Interviewer: What chemical problem does this site pose?

Designer: The target, a low-complexity protein from Leptolyngbya sp. 'hensonii', offers a loop-rich surface where tryptophan and isoleucines lie among polar and charged groups. A binder must cover the greasy parts while accommodating their polar neighbors. All structures and binding outcomes here are model predictions, not assay measurements.

Interviewer: The target sequence is MKLKLLVGTTLLSFLWAMAPAQAENPANLKLLLTTNQCIWCYLGDARLSGASLPGAVVAGSSFENADLSNANLSNTNMIGTDLRGANLEGANLEGANLAGADTEGANFKNANLKGARMPDGRIHP

The starting minibinder, our first parent, is QSLIIKGFELLDPDEKMEQVLELKETIPEQNEEKIMENMSEEQKKEFLEFLEYMEELEEEYEKRQ

Computed backbone of the complex, before any changes:
Amino acid sequence: MKLKLLVGTTLLSFLWAMAPAQAENPANLKLLLTTNQCIWCYLGDARLSGASLPGAVVAGSSFENADLSNANLSNTNMIGTDLRGANLEGANLEGANLAGADTEGANFKNANLKGARMPDGRIHP
Amino acid sequence: QSLIIKGFELLDPDEKMEQVLELKETIPEQNEEKIMENMSEEQKKEFLEFLEYMEELEEEYEKRQ
């Protein structure tokens, strides 16, 4: 067993724990937060709790297991997004377009879905 | 079958077309290659499959007009 391999493994575990979730693709996270757009982006496991993303365009993107709790996602274009296991607790999704999204296992507790287009295309009251 | 196609198949036909038109306005035609620059090979395959699916839906819609 080589010393550099042990250091590398420990360092990777540490970096993963200290740079949570955004490590999956930090360029995509930066793109989203700076331009309000990230089309067909991998953003799985992203830590976006409380993020302000009104009107963002994220069609086709994956937010699998992402933390979007309390985020402002009002009027977002989320057509065809992968939201499996995402935490959307308390998120503002008013007027968001979720048509074709996969929400299996997603948490929408206390989310504001007024006027949102749901995955099946119907408008949430 | 990619996840986005599975999601679209849950929509009724007129809804599918409305969402396709919304996506085309959102994705400027010149940017498809730029969008793919940040994708894995698997993501590229799924994206191209969906683009082809959208073209098929448009052709069917135009035949009904």

What happens with the binder edits Gln19 to Leu, Thr26 to Met and Phe47 to Glu?

Designer: Gln19 hydrogen-bonds to target Asn97 and touches Ala99, Thr26 meets target Val57 and hydrogen-bonds to Asn77, and Phe47 rests on target Trp40. The mutant is computed to be strongly unfavorable, with no reliable placement. Losing two hydrogen bonds and putting charge against tryptophan could both hurt.

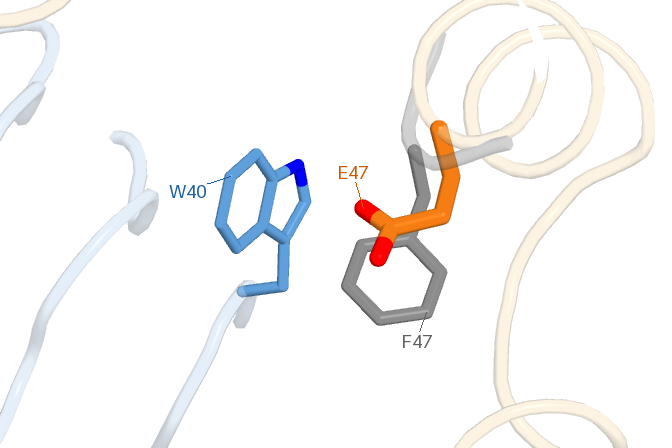
Phe47 to Glu near target Trp40, on the parent's pose, with old side chains gray, new ones orange and target residues blue. Only one of the repeated predictions is pictured each time, with dashes for its possible hydrogen bonds; the text counts only contacts that most of the models share.

Interviewer: What about Leu11 to Val, Glu15 to Lys and Phe47 to Leu?

Designer: Leu11 touches target Asp120, Glu15 contacts target Gly121 and forms a salt bridge with Arg117, and Phe47 covers target Trp40. These edits are computed to be very unfavorable. The docking becomes uncertain, perhaps partly because lysine would repel Arg117.

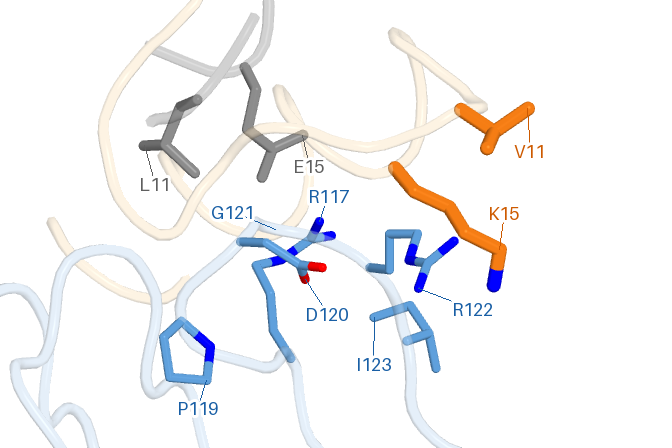
Glu15 to Lys and Leu11 to Val, on the parent's pose near target Arg117 and Asp120.

Interviewer: And Leu11 to Tyr, Leu23 to Ile and Ile35 to Lys?

Designer: They lie against target Asp120, Ile79 and Ile39, respectively. The combination is computed to be highly unfavorable and finds no convincing fit. Lysine's charge may suit the greasy Ile39 poorly.

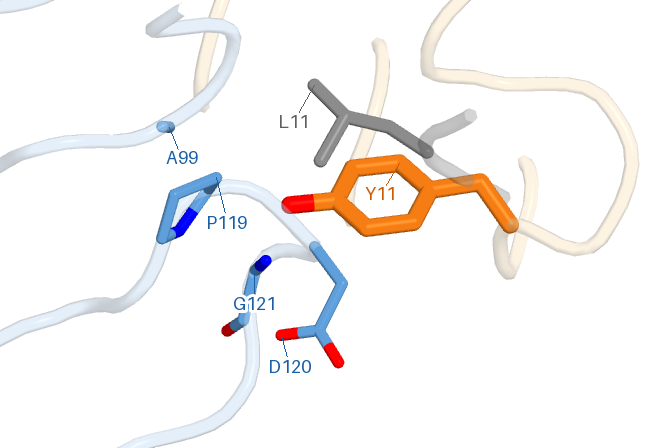
Leu11 to Tyr, on the parent's pose near target Pro119 and Asp120.

Interviewer: Suppose we take Leu11 to Phe, Glu15 to Asn and Met39 to Phe?

Designer: Leu11 meets target Asp120, Glu15 pairs with target Arg117, and binder Met39 touches target Trp40. By a wide margin, this is computed to be unfavorable. No dependable pose emerges. Asparagine cannot keep the salt bridge, and two rigid rings might crowd the interface.

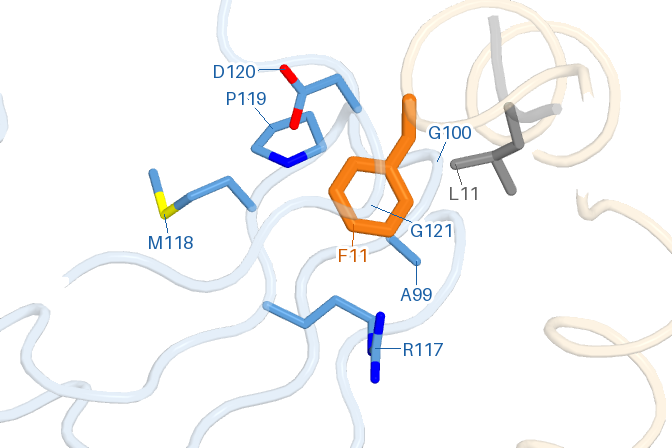
Leu11 to Phe, on the parent's pose near target Ala99 and Asp120.

Interviewer: How about Leu3 to Tyr, Leu11 to Tyr and Ile35 to His?

Designer: The leucines contact target Asp82 and Asp120, and Ile35 contacts target Ile39. This mutant is computed to be unfavorable, and its position is unresolved. Rings may fit badly where aliphatic side chains sat.

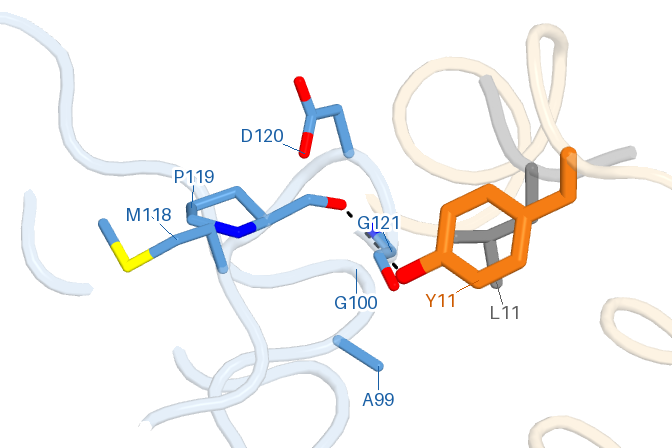
Leu11 to Tyr near target Pro119 and Asp120.

Interviewer: What comes of Gln43 to Arg, Phe47 to Tyr and Phe50 to Gln?

Designer: Gln43 grazes target Trp40 and Tyr42, while both phenylalanines press on Trp40. Together the edits are computed to be unfavorable, leaving the binding mode unclear. Making the tryptophan's cover more polar is a plausible cause.

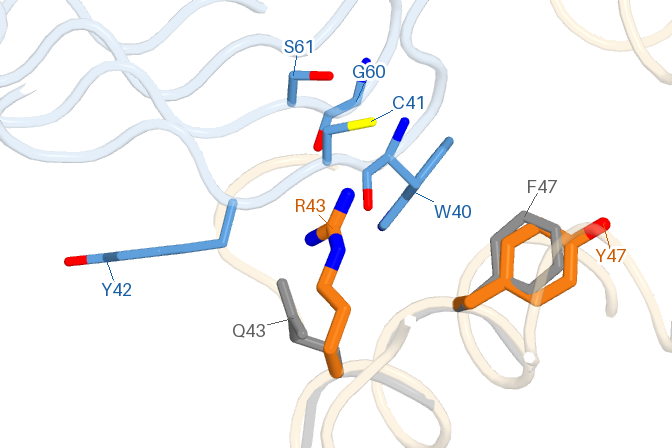
Gln43 to Arg and Phe47 to Tyr, on the parent's pose near target Trp40 and Tyr42.

Interviewer: And Gln19 to Ile, Met36 to Leu and Glu62 to Lys?

Designer: Only Gln19 has steady partners, target Asn97 and Ala99. The result is computed to be strongly unfavorable, without a trustworthy pose. Like leucine earlier, isoleucine cannot replace the amide's hydrogen bond, which may matter.

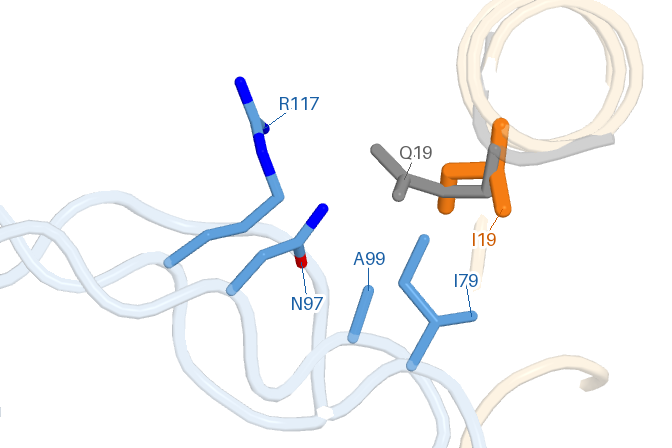
Gln19 to Ile, on the parent's pose near target Asn97 and Ala99.

Interviewer: What of Phe8 to Asp, Glu15 to Trp and Asn38 to Thr?

Designer: Phe8 covers target Ile79, Glu15 pairs with target Arg117, and Asn38 has no regular partner. This set is computed to be very unfavorable and fails to dock convincingly. It probably suffers from giving up both a hydrophobic contact and the salt bridge.

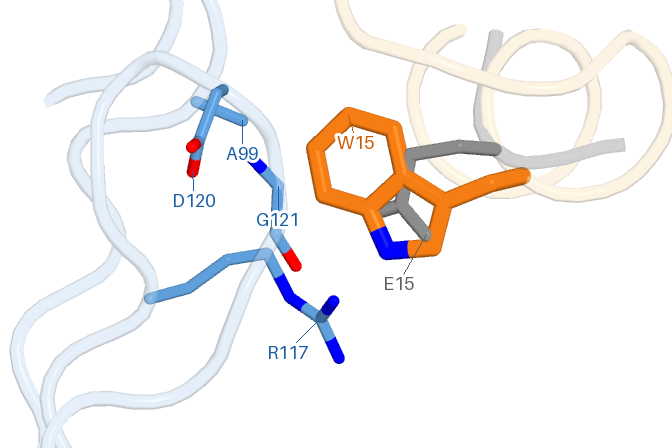
Glu15 to Trp, on the parent's pose near target Arg117 and Gly121.

Interviewer: How do Leu3 to Lys, Leu11 to Phe and Ile27 to Gln fare?

Designer: The original residues touch target Asp82, Asp120 and Ile39, in that order. The change is computed to be heavily unfavorable, with placement again uncertain. Lysine might seem suited to aspartate, but any gain could be outweighed by poorer nonpolar packing.

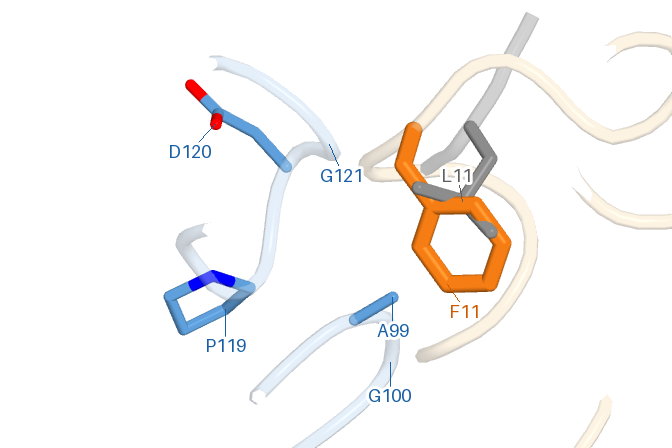
Leu11 to Phe, on the parent's pose near target Pro119 and Asp120.

Interviewer: What about Glu9 to Lys, Leu23 to Asn and Thr26 to Ile?

Designer: Glu9 has no steady contact, Leu23 leans on target Ile79, and Thr26 meets target Val57 and hydrogen-bonds to Asn77. The mutant is computed to be strongly favorable and becomes the parent. Ile26 now spans target Gln37, Ile39 and Val57, Asn23 only brushes Ile39, and Lys9 stays free. The binder shifts: Leu3 gains target Gly80, Ile4 trades it for Ala59 and Gly60, Leu11 leaves Asp120, and Glu15 leaves Gly121. Ile26's broader nonpolar contact likely helps, though no mutant isolates it.

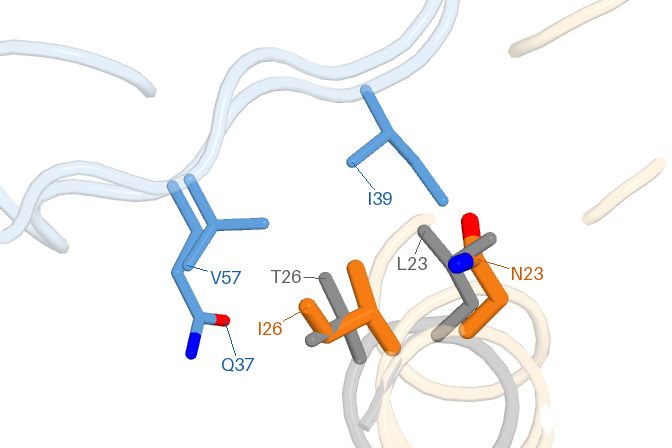
Thr26 to Ile and Leu23 to Asn near target Gln37, Ile39 and Val57, with the old binder laid onto the new pose.

Interviewer: From that parent, what about Ile4 to Tyr, Glu29 to Tyr and Met39 to Leu?

Designer: Ile4 sits against target Trp40, Ala59 and Gly60, Glu29 skims target Gln37, and binder Met39 touches Trp40. This is computed to be highly unfavorable, and no clear pose remains. Tyrosine may be too bulky for Ile4's place against the target backbone.

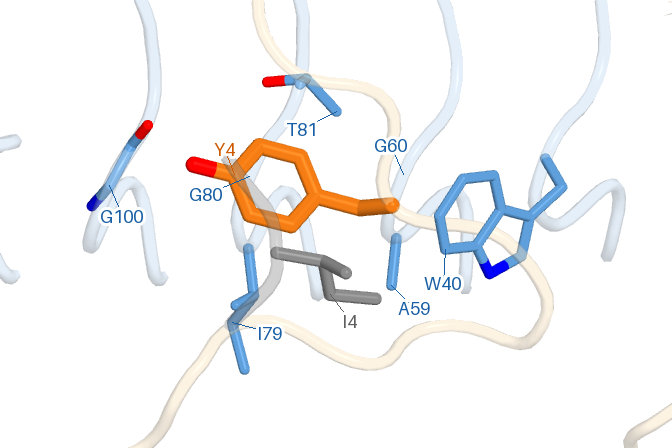
Ile4 to Tyr, on the parent's pose near target Trp40, Ala59 and Gly60.

Interviewer: And Glu22 to Leu, Lys34 to Ala and Gln43 to Arg?

Designer: Glu22 now touches target Val57 and hydrogen-bonds to Asn77, while the other two lack steady contacts. These edits are computed to be favorable, and all three enter the parent. Leu22 keeps Val57, Ala34 stays free, and Arg43 lies on target Trp40 and hydrogen-bonds to the Gly60 backbone. Binder Glu29 also gains a hydrogen bond to target Gln37. Leucine plausibly suits valine better, and arginine's flat, charged tip suits an aromatic ring. Its earlier setback may reflect the accompanying phenylalanine edits or the different parent.

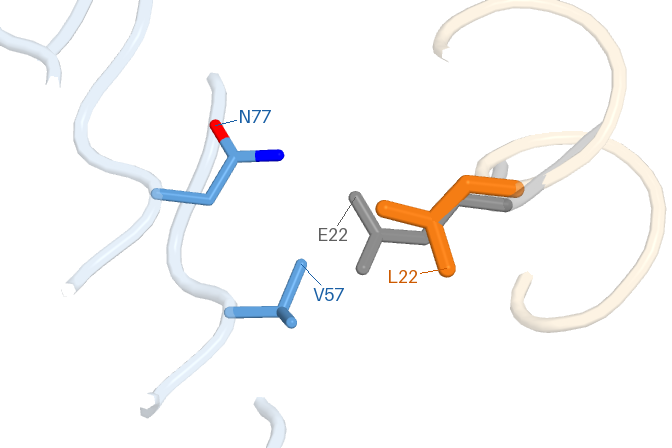
Glu22 to Leu near target Val57 and Asn77.

Interviewer: What follows from Leu11 to Val, Ile27 to Thr and Arg43 to Trp?

Designer: Leu11 only grazes target Ile79, Asn97, Ala99 and Arg117. Ile27 meets target Ile39, and Arg43 holds target Trp40 and Gly60. The mutant is computed to be very unfavorable, with no settled fit. Tryptophan probably cannot reproduce arginine's backbone bond, and threonine offers Ile39 less nonpolar surface.

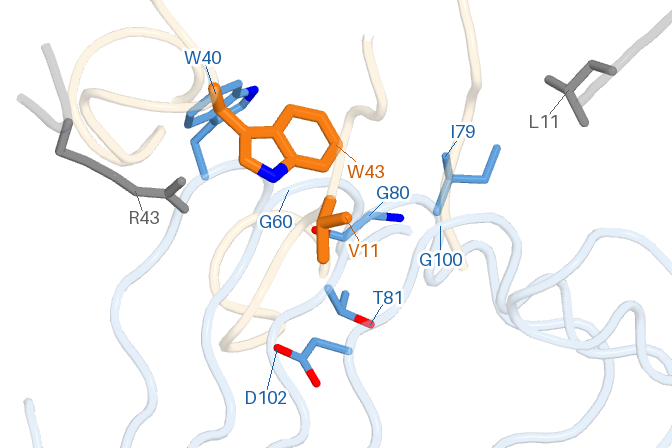
Arg43 to Trp and Leu11 to Val, on the parent's pose near target Trp40, Gly60 and Ile79.

Interviewer: How about Leu21 to Ile, Glu25 to Ala and Arg64 to Asn?

Designer: None steadily touches the target. The effect is computed to be about neutral, so the parent stays. The replacements make no lasting contacts either, which likely explains the tolerance.

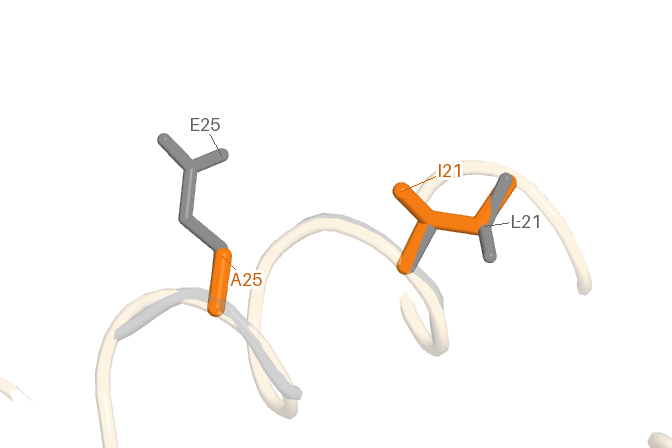
Leu21 to Ile and Glu25 to Ala, with no target residue close enough to draw.

Interviewer: And Ile27 to Val, Glu29 to Leu and Arg43 to Leu?

Designer: Ile27 contacts target Ile39, Glu29 hydrogen-bonds to target Gln37, and Arg43 engages target Trp40 and Gly60. This trio is computed to be strongly unfavorable and yields no credible pose. The leucines forfeit two hydrogen bonds, and valine may fall short of Ile39.

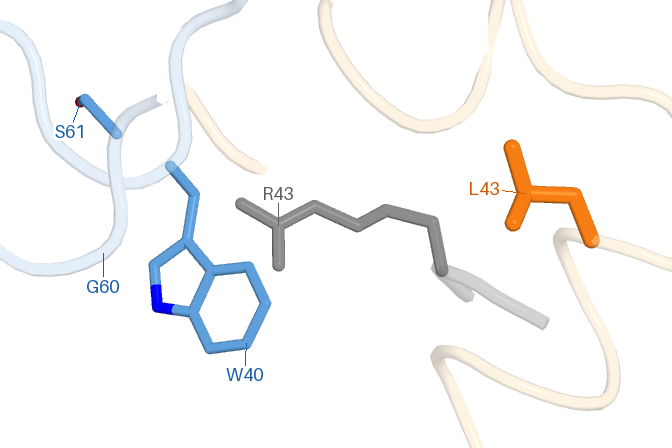
Arg43 to Leu, on the parent's pose near target Trp40 and Gly60.

Interviewer: What about Glu18 to Lys, Leu22 to Glu and binder Leu57 to Val?

Designer: Only Leu22 has a steady partner, target Val57. The outcome is computed to be unfavorable by a large margin. The binder shifts, with Glu22 hydrogen-bonding to target Asn97 and Lys18 close to target Arg117, while binder position 57 stays free. Gln19 regains target Asn97 and Ala99, and Ile4 regains Gly80, but Leu3 loses Gly80, Ile4 loses Ala59 and Leu10 loses Ala99. Earlier parents tolerate Glu22, so repulsion between Lys18 and Arg117 may add to the cost of lost packing.

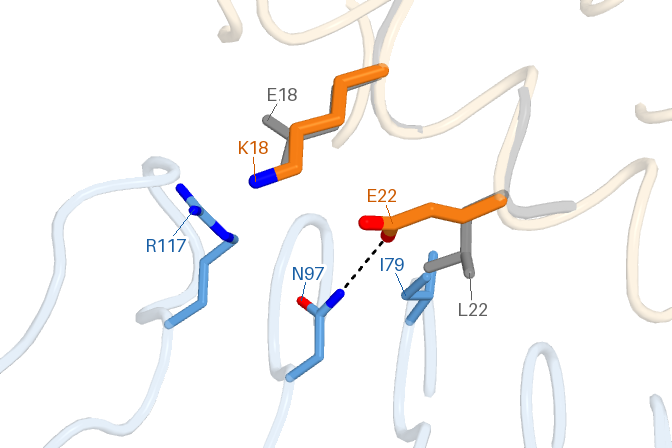
Leu22 to Glu and Glu18 to Lys near target Ile79, Asn97 and Arg117, with the old binder laid onto the new pose.

Interviewer: Which design is best overall?

Designer: The parent carrying Lys9, Leu22, Asn23, Ile26, Ala34 and Arg43. It is computed to be far more favorable than the start, with a confidently predicted interface. Its sequence is QSLIIKGFKLLDPDEKMEQVLLNKEIIPEQNEEAIMENMSEERKKEFLEFLEYMEELEEEYEKRQ

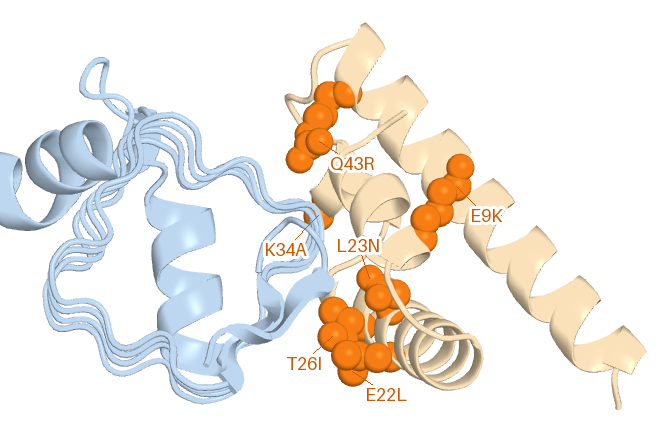
The final complex, with the target pale blue, the binder pale orange and side chains that differ from the start as orange spheres.

Interviewer: So what does this target want from a binder?

Designer: The predictions favor surrounding target Trp40 with binder Ile4, Met39, Phe47 and Phe50, joined by Glu46 and by Arg43, which also reaches the Gly60 backbone. They favor aliphatic side chains at binder positions 22, 26 and 27 over target Val57 and Ile39, Phe8 on target Ile79, and leucines at binder positions 3 and 10 against the loops around target Asp82 and Asp120.

Polar partners complete the modelled interface: binder Glu15 with target Arg117, Gln19 with target Asn77, Glu29 with target Gln37, and Gln30 with the target's Ile39 backbone. Because the edits come in groups, individual preferences remain inferences. Still, the predictions argue against positive charge near Arg117, polar replacements for the phenylalanines, bulky rings at binder positions 4 and 11, and trading away Arg43 or shortening Ile27.